# Editing a minibinder against translationally-controlled tumor protein

The target was the translationally-controlled tumor protein homolog from Pancrustacea.

Target sequence: MRIYKDIITGDEMFSDTYKMKLVDEVIYEVTGKLVTRTHGDVQIEGFNPSAEEADEGTDAATESGVDIVLNHRLMETYAFGDKKSYTLYLKDYMKKLVAKLEETAPDQVDVFKTNMNKVMKDILGRFKELQFFTGESMDCDGMVAMCEYRDINGVSTPVMMFFKHGLLEEKF

Starting binder sequence: SPEQQMKNHMPKLVQIMSDNGVSPRAIRKYYRILFKRLQALIAARKTVREMKRDLMALVKELIAEFKAANQ

Folding the sequences together gives this model.
């Protein structure tokens, strides 16, 4: 199993346990699903006041959302009030990724810029349809992942997008 | 839930900062501060009304800090 971490913040973002593909050599598209689940084991029953009402412990421990978000403790952010604010984030973030790539694989920088510029145009064209997520630290100076819903075989399906060059892969 | 109501309120706080001239880069930093404050207020079991009041006071302080730093 591989864990993908943000190279800037160290936050865990996702793992290779989902259907994923690489798009334009720069974006991992990771297919999620909507889930509702109960936190941990609830072992109190019968004679405890907290166990008398079926919903009391269950409601307090219930969570819903995209499985990727819940599994990796991703945090939805509303820090981008408009397309201009998000565009500025992307430009700032791309500069960080280019700087890293110049150190590690400088011969790939021109191709990376070309592919990212294409992807950034596509993403900005869909800005209003996107949800944005940071890792657990809530640091928007690192990677902000995106989520949109796609119709896959007639089912509205959450697809999350992560920048390949902002990730460190760790084998487990 | 109170947590969901407050998460739905966060875009309004961002808009207030933007309307008062706070830069997008500063808003990214201030949003983290506001969200951590929200988590503390939820843990302290504050009401939605109390949380909105507390966060609005913090927004006003952040706007003032931004304007003072950019004079």
């Amino acid at each position: 199993m591989r864990i993908y971490k943000d190279i800037i913040t160290g936050d865990e973002m996702f793992s290779d346990t989902y259907k994923m593909k690489l798009v334009d050599e720069v974006i991992y598209e990771v297919t999620g699903k909507l889930v509702t689940r109960t936190h941990g084991d609830v072992q109190i029953e019968g004679f405890n006041p907290s166990a008398e009402e079926a919903d009391e412990g269950t409601d307090a421990a219930t969570e819903s959302g995209v499985d990727i978000v819940l599994n990796h403790r991703l945090m939805e952010t509303y820090a981008f009030g408009d397309k201009k604010s998000y565009t500025l984030y992307l430009k700032d973030y791309m500069k960080k990724l280019v700087a890293k790539l110049e150190e590690t694989a400088p011969d790939q920088v021109d191709v990376f810029k070309t592919n990212m510029n294409k992807v950034m145009k596509d993403i900005l064209g869909r800005f209003k349809e996107l949800q944005f997520f940071t890792g657990e630290s809530m640091d928007c100076d690192g990677m902000v992942a995106m989520c949109e819903y796609r119709d896959i075989n007639g089912v509205s399906t959450p697809v999350m997008m992560f920048f390949k060059h902002g990730l460190l892969e760790e084998k487990f | 839930s109170p947590e969901q109501q407050m998460k739905n309120h966060m875009p309004k706080l961002v808009q207030i900062m933007s309307d008062n001239g706070v830069s997008p880069r500063a808003i990214r930093k201030y949003y983290r501060i506001l969200f951590k404050r929200l988590q503390a207020l939820i843990a302290a079991r504050k009401t939605v009304r109390e949380m909105k009041r507390d966060l609005m006071a913090l927004v006003k302080e952040l706007i003032a800090e931004f304007k003072a730093a950019n004079q």

All structures and binding effects described here came from computation, not from experiment.

## Round 1

Binder Arg28 to Lys ranked far worse than the starting design, which remained the parent sequence. From the binder's second helix, the arginine had packed against target Phe80, Tyr89 and Cys140 and formed a salt bridge with Asp92. The lysine variant had no reliable pose. Since lysine keeps the charge, the site probably also depended on arginine's reach or its flat guanidinium group.

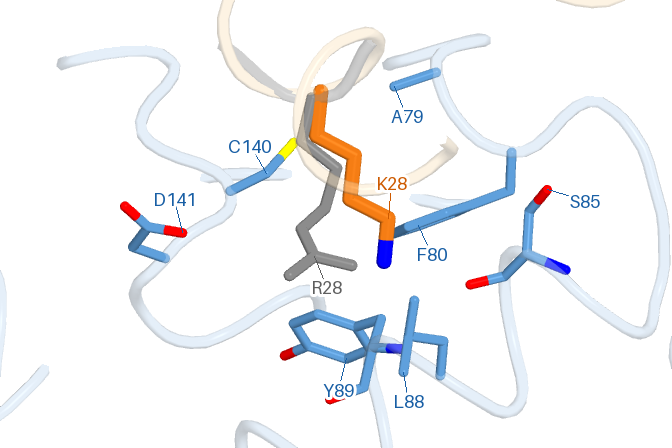
Arg28 to Lys, laid onto the earlier pose near target Phe80, Tyr89 and Cys140, with the old side chain gray, the new one orange and target residues blue. Throughout, dashed lines are the polar contacts of just the one model drawn; the text goes by what most predictions agree on, which may be fewer bonds.

## Round 2

Binder Lys7 to Val and Arg28 to Leu together underperformed badly in silico, and neither was kept. The variant could not be placed on the target with confidence. Lys7, in the first helix, had only grazed target Tyr78, so suspicion fell on position 28, where leucine could not form a salt bridge.

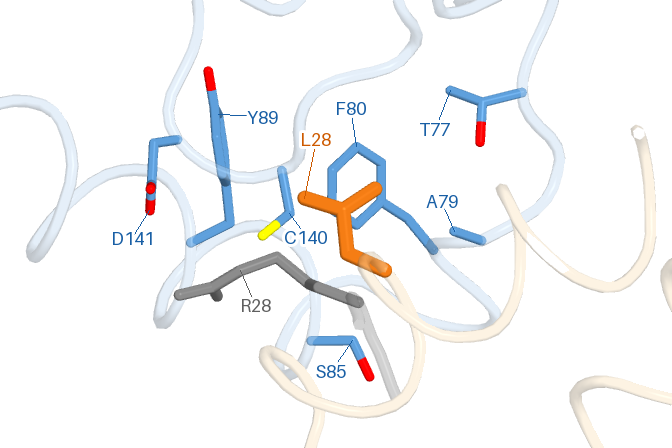
Arg28 to Leu, with target Phe80, Tyr89 and Cys140.

## Round 3

The predicted effect of binder Arg25 to His with Arg28 to Lys was strongly negative, and the pair was dropped. Both arginines had paired with target Asp92, and Arg25 had also rested on Leu88 in the same target helix. No dependable pose emerged. Lys28 alone had already done this much damage, so the cost of the shorter, mostly neutral histidine stayed unknown.

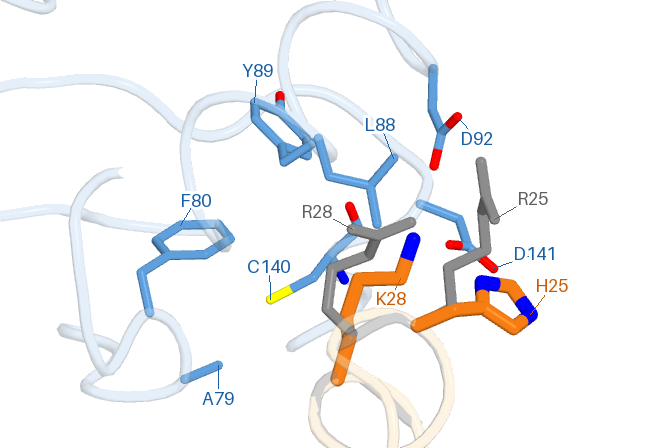
Arg25 to His and Arg28 to Lys, laid onto the earlier pose near target Leu88, Tyr89 and Asp92.

## Round 4

With Tyr31 to Asn and Phe35 to Tyr, both in its second helix, the binder was expected to be much weaker, and the parent sequence stood. Tyr31 had lain along target loop residues Thr77, Tyr78 and Ala79, hydrogen bonding to the Tyr78 backbone. Asn31 hydrogen bonded to Thr77 and touched Ala79 but lost Tyr78, while Tyr35 kept target Met138 and lost Met75.

Binder Lys36 also left Met138. New contacts from binder Ile27 to target Ala79 and from binder Arg32 to target Asp139 apparently did not compensate for the thinner packing.

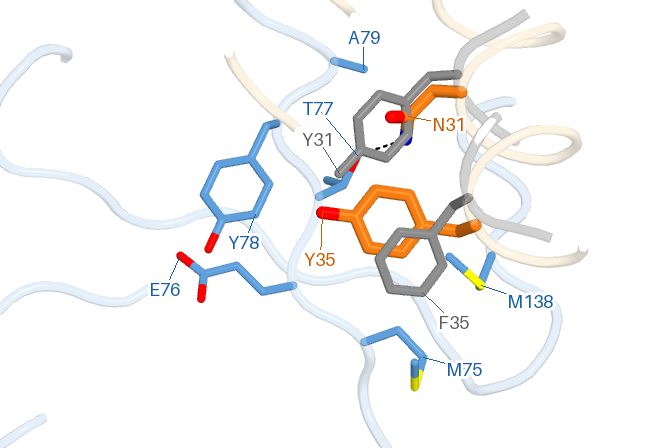
Tyr31 to Asn and Phe35 to Tyr, with target Met75, Thr77, Tyr78, Ala79 and Met138.

## Round 5

Binder Pro11 to Ser with Tyr31 to Phe ranked far below the parent sequence and was discarded. Both original residues had packed on target Tyr78, and the variant's pose was too uncertain to read. Serine offers little nonpolar surface and phenylalanine lacks tyrosine's hydroxyl, but the effects of the two edits could not be separated.

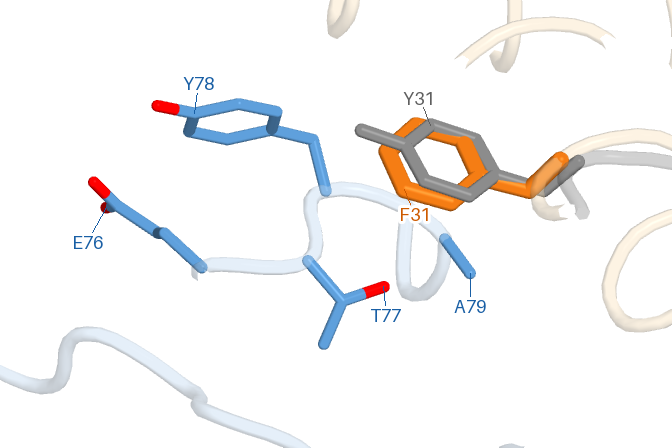
Tyr31 to Phe, with target Thr77, Tyr78 and Ala79.

## Round 6

Binder Pro11 to Lys and Thr47 to Ser outperformed the parent sequence in silico, and both were carried forward. Lys11 packed on target Tyr78 as proline had, while binder Lys7 gained packing on Tyr78 and binder Val14 on target Ala79. Position 47, in a loop, made no lasting target contact before or after. Removing a proline may have let the first helix settle against the target, although neither edit was tested alone.

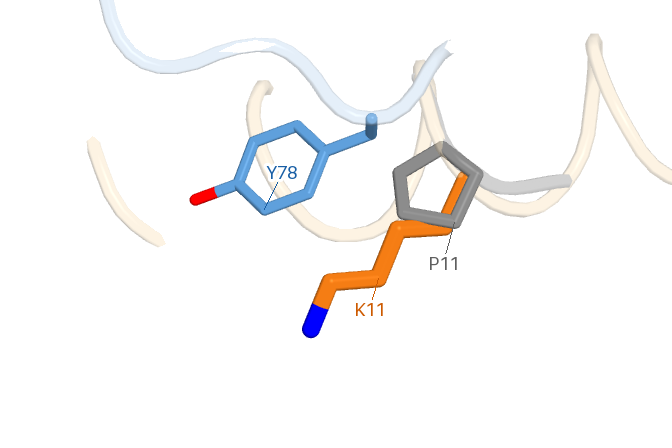
Pro11 to Lys, with target Tyr78.

## Round 7

Combining binder Lys11 to Met with Arg28 to Ile had a strongly negative predicted effect, so neither edit was retained. No credible pose was found. Methionine could in principle have covered target Tyr78 as lysine did, which made the loss of Arg28 and its bridge to target Asp92 the likelier cause.

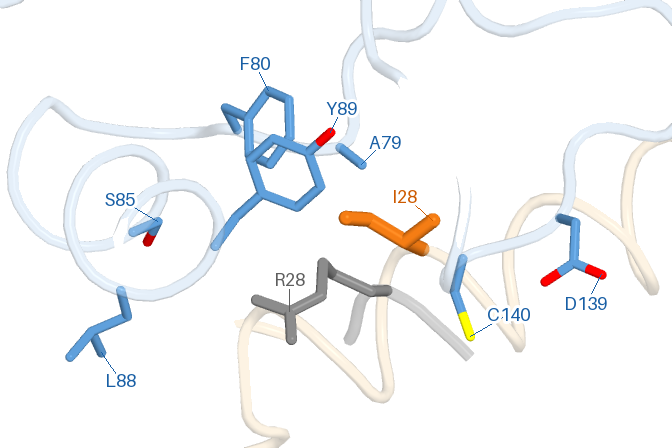
Arg28 to Ile, with target Phe80, Tyr89 and Cys140.

## Round 8

Binder Pro24 to Tyr with Ile27 to Val left the ranking essentially unchanged, and the parent sequence was kept. Early in the second helix, Pro24 had packed on target Ser85 and Leu88. Tyrosine held both, added packing on Asp82 and Lys84, and hydrogen bonded to Asp82. Binder Val27, like the isoleucine, only brushed target Ala79. The broader contact brought no net predicted gain.

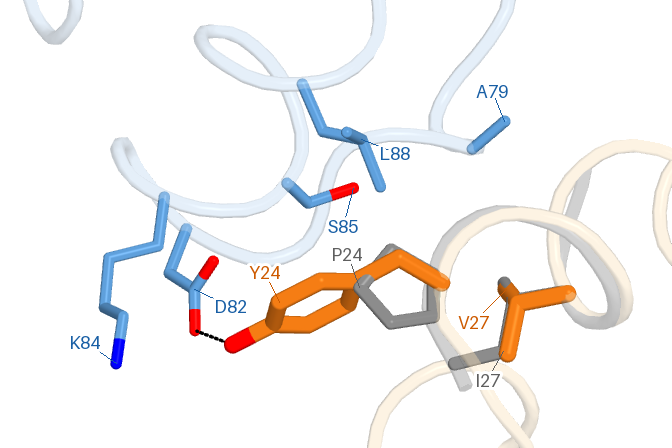
Pro24 to Tyr and Ile27 to Val, with target Ala79, Asp82, Lys84, Ser85 and Leu88.

## Round 9

A far weaker binder was expected from Arg28 to Ile plus Phe35 to Tyr, and the pair was set aside. In a shifted pose, binder Ile28 packed on target Ala79, Phe80 and Cys140 but reached neither Tyr89 nor Asp92. Binder Tyr35 retained target Met75 and Met138.

Binder Val14, Pro24 and Lys36 lost their packing on target Ala79, Leu88 and Met138, respectively. These scattered losses suggested that Arg28 helped position the whole binder, though Tyr35 may have contributed.

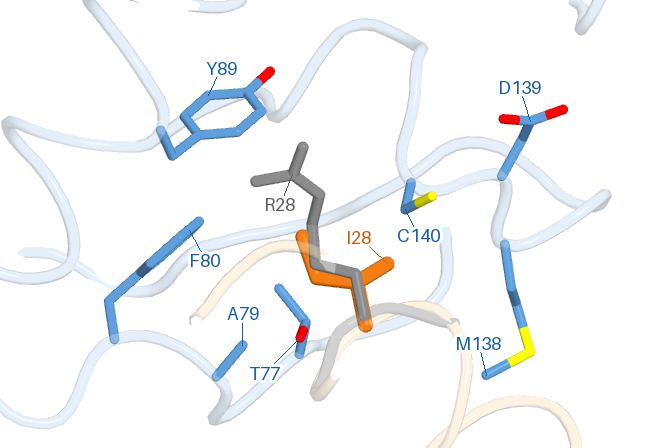
Arg28 to Ile, with the old binder laid onto the new pose near target Ala79, Phe80, Tyr89 and Cys140.

## Round 10

Binder Tyr31 to Met and Arg32 to Lys ranked better, and this variant became the parent sequence. Met31 gave up target Thr77 and the hydrogen bond to the Tyr78 backbone, kept packing on Tyr78 and Ala79, and reached Cys140. Binder Lys32 stayed on target Met138 without arginine's hydrogen bond to the Ser137 backbone.

Binder Arg28 gained a salt bridge to target Asp141, binder Met10 packed on Tyr78, and binder Ile27 on Ala79. Meanwhile, binder Val14 loosened from Ala79 and binder Phe35 left target Met75. Flexible methionine may have fitted better between the two target loops, but the credit belonged to the pair. Neither lost hydrogen bond appeared essential.

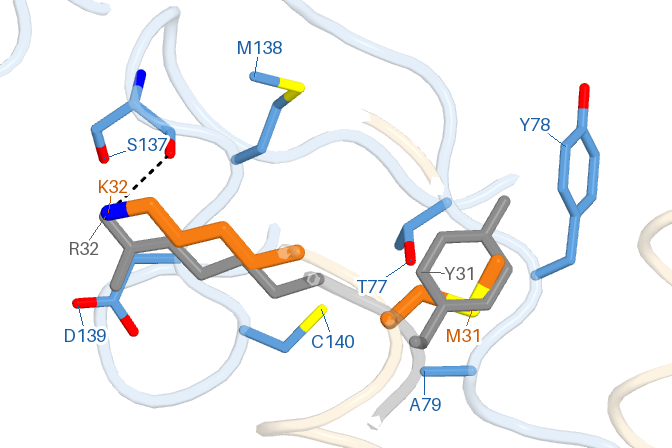
Tyr31 to Met and Arg32 to Lys, with target Tyr78, Ala79, Ser137, Met138 and Cys140.

## Round 11

Binder Met10 to Tyr with Arg28 to Glu fell far down the ranking and was not adopted. The model gave no trustworthy pose. Glutamate put a negative charge where arginine had bridged target Asp92 and Asp141, so repulsion was a plausible cause. Any effect of replacing Met10, which had packed on target Tyr78, was obscured.

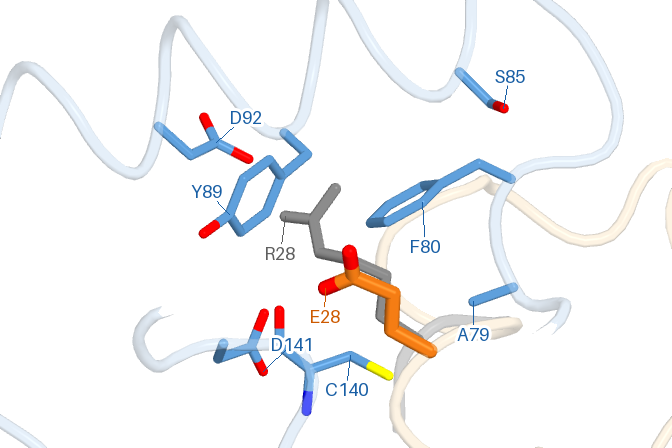
Arg28 to Glu, laid onto the earlier pose near target Tyr89, Asp92 and Asp141.

## Round 12

On its own, binder Pro24 to Leu underperformed by a wide margin in silico, so proline stayed. Leucine kept target Ser85 and Leu88 and added Lys84, while binder Ile27 lost its packing on target Ala79. These small changes did not explain so large a drop. Neither bulk nor the loss of proline was a sufficient reason, since tyrosine had been tolerated here alongside Val27 in an earlier parent sequence.

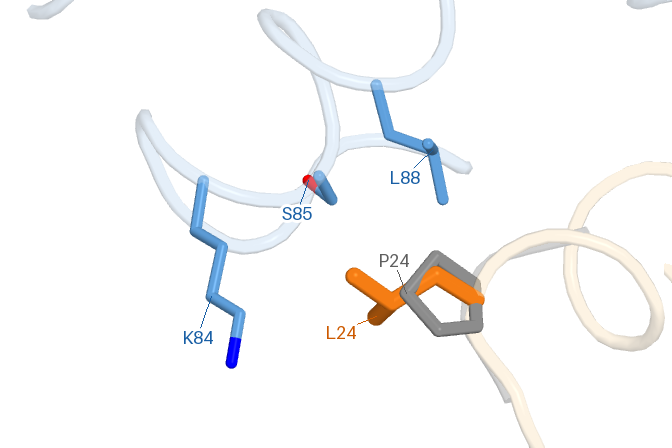
Pro24 to Leu, with target Lys84, Ser85 and Leu88.

## Round 13

The single binder edit Arg28 to Tyr was strongly negative in its predicted effect and was rejected. It left no well-defined pose. An aromatic ring might have seemed suited to target Phe80 and Tyr89, but it could not supply a positive charge to Asp92 and Asp141. Taken with the lysine result, this suggested that the site needed both arginine's shape and its charge.

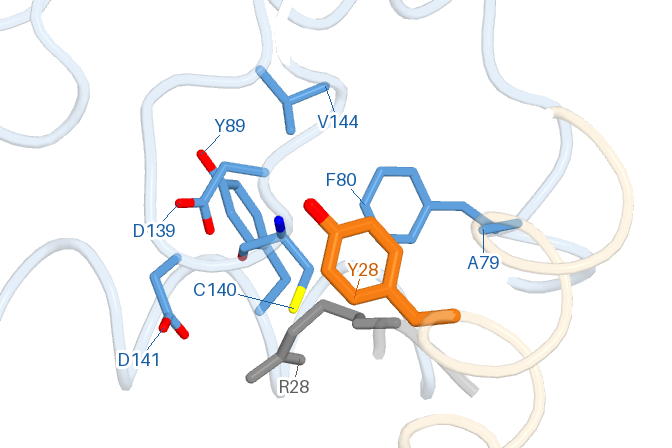
Arg28 to Tyr, with target Phe80, Tyr89, Cys140 and Asp141.

## Round 14

Binder Val14 to Leu and Arg28 to Met ranked much worse together, leaving the parent sequence unchanged. The binder's placement was again uncertain. Val14 had only skimmed target Tyr78 and Ala79. Methionine resembles arginine's long, flexible stem but lacks its charged tip, so the missing salt bridges probably mattered more.

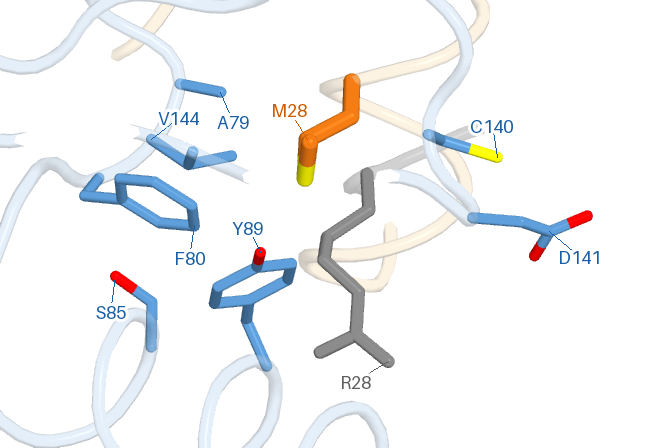
Arg28 to Met, with target Phe80, Tyr89, Cys140 and Asp141.

## Round 15

Binder Lys7 to Leu with Val14 to Thr was expected to give a much weaker binder, and both edits were dropped. No pose could be trusted, even with Arg28 intact. In this parent sequence, Lys7 formed a salt bridge with target Glu76 and packed on Tyr78. Leucine could not keep that bridge, and threonine added polarity beside target Tyr78 and Ala79. Either change could have unsettled the first helix.

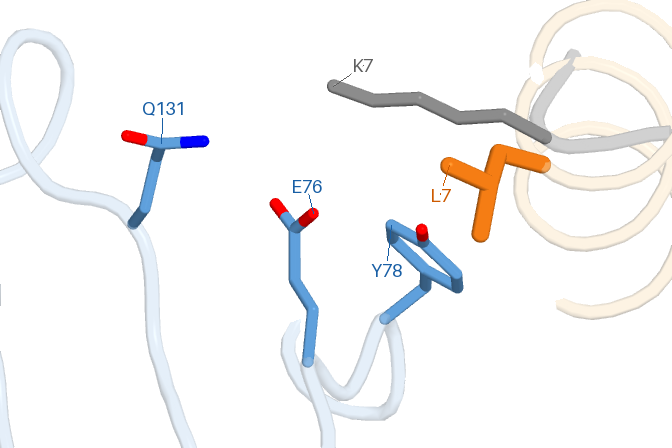
Lys7 to Leu, laid onto the earlier pose near target Glu76, Tyr78 and Gln131.

## Round 16

Binder Phe35 to Gln had a positive predicted effect and was carried into the parent sequence. Phenylalanine had packed on target Thr77, Tyr78 and Met138. Glutamine kept Met138 and traded the other contacts for a hydrogen bond to the backbone of target Glu76. As the only edit, it earned the credit, probably because its amide could satisfy exposed loop backbone while its stem still packed.

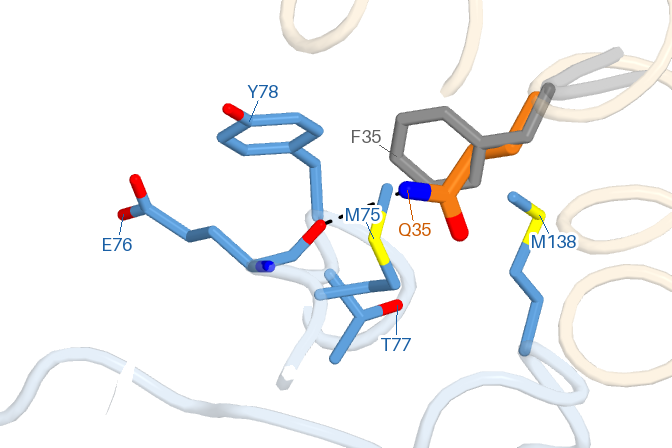
Phe35 to Gln, with target Glu76, Thr77, Tyr78 and Met138.

## Round 17

Binder Lys11 to Leu and Ile27 to Ala underperformed in silico and were not kept. Leu11 still packed on target Tyr78, but Ala27 no longer held the contact that isoleucine had made with target Ala79. The shortened side chain was the visible loss, though removing the charge at position 11 may also have counted.

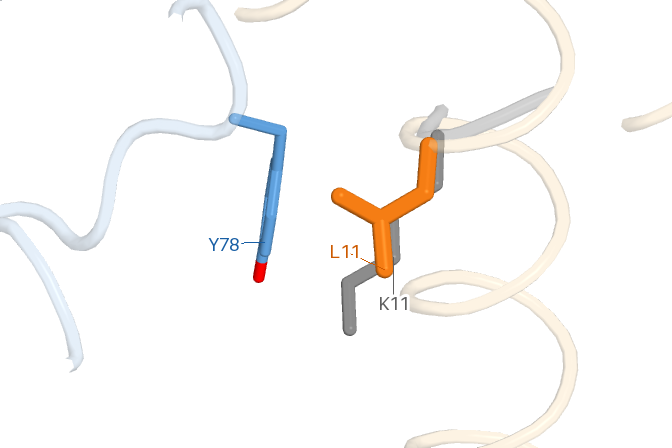
Lys11 to Leu, with target Tyr78.

## Round 18

Binder Val14 to Ala with Arg25 to Glu ranked worse, and the parent sequence was retained. Arg25 had packed on target Leu88 and paired with Asp92, whereas glutamate set a like charge beside that aspartate. Binder Arg28 also lost its bridge to target Asp141, and binder Met31 left target Cys140. Position 14 had touched the target only lightly, so charge repulsion seemed the likelier explanation.

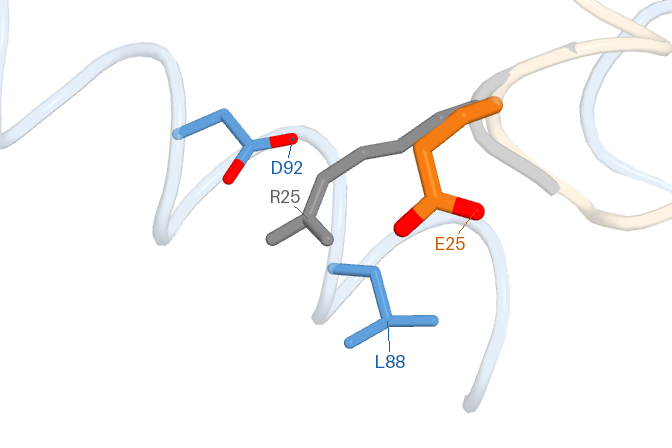
Arg25 to Glu, with target Leu88 and Asp92.

## The final design

The best design was the one from round 16, carrying Pro11 to Lys, Tyr31 to Met, Arg32 to Lys, Phe35 to Gln and Thr47 to Ser. It ranked far better than the start, and its interface was predicted with confidence.

Final binder sequence: SPEQQMKNHMKKLVQIMSDNGVSPRAIRKYMKILQKRLQALIAARKSVREMKRDLMALVKELIAEFKAANQ

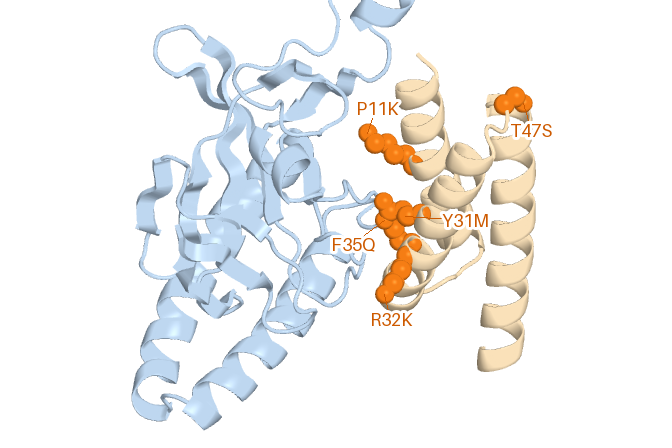
The final complex, with the target pale blue, the binder pale orange and the side chains that differ from the start shown as orange spheres.

## What the predictions favored

Above all, the predictions favored arginine at binder position 28, packed against target Phe80, Tyr89 and Cys140 and paired with Asp92 and Asp141. Every variant that replaced it ranked far worse, including the one with lysine alone. Binder Arg25 and Lys29 added salt bridges to Asp92 and Asp141, respectively, and designs that brought glutamate to this acidic patch fared poorly.

Along the target loop from Glu76 to Ala79, the favored side chains offered nonpolar surface. Binder Lys7, Met10, Lys11 and Met31 packed on Tyr78, with Lys7 also pairing with Glu76, while binder Ile27 and Met31 covered Ala79. Target Met138 was met by the stems of binder Lys32, Gln35 and Gln39, and at position 35 a hydrogen-bonding amide was preferred to phenylalanine.

The predictions argued against leucine at binder position 24, where proline sat on target Ser85 and Leu88. More tentatively, because the evidence came from paired edits, they discouraged removing the charge at position 7, shrinking positions 27 or 31 to alanine or asparagine respectively, and placing tyrosine at 35.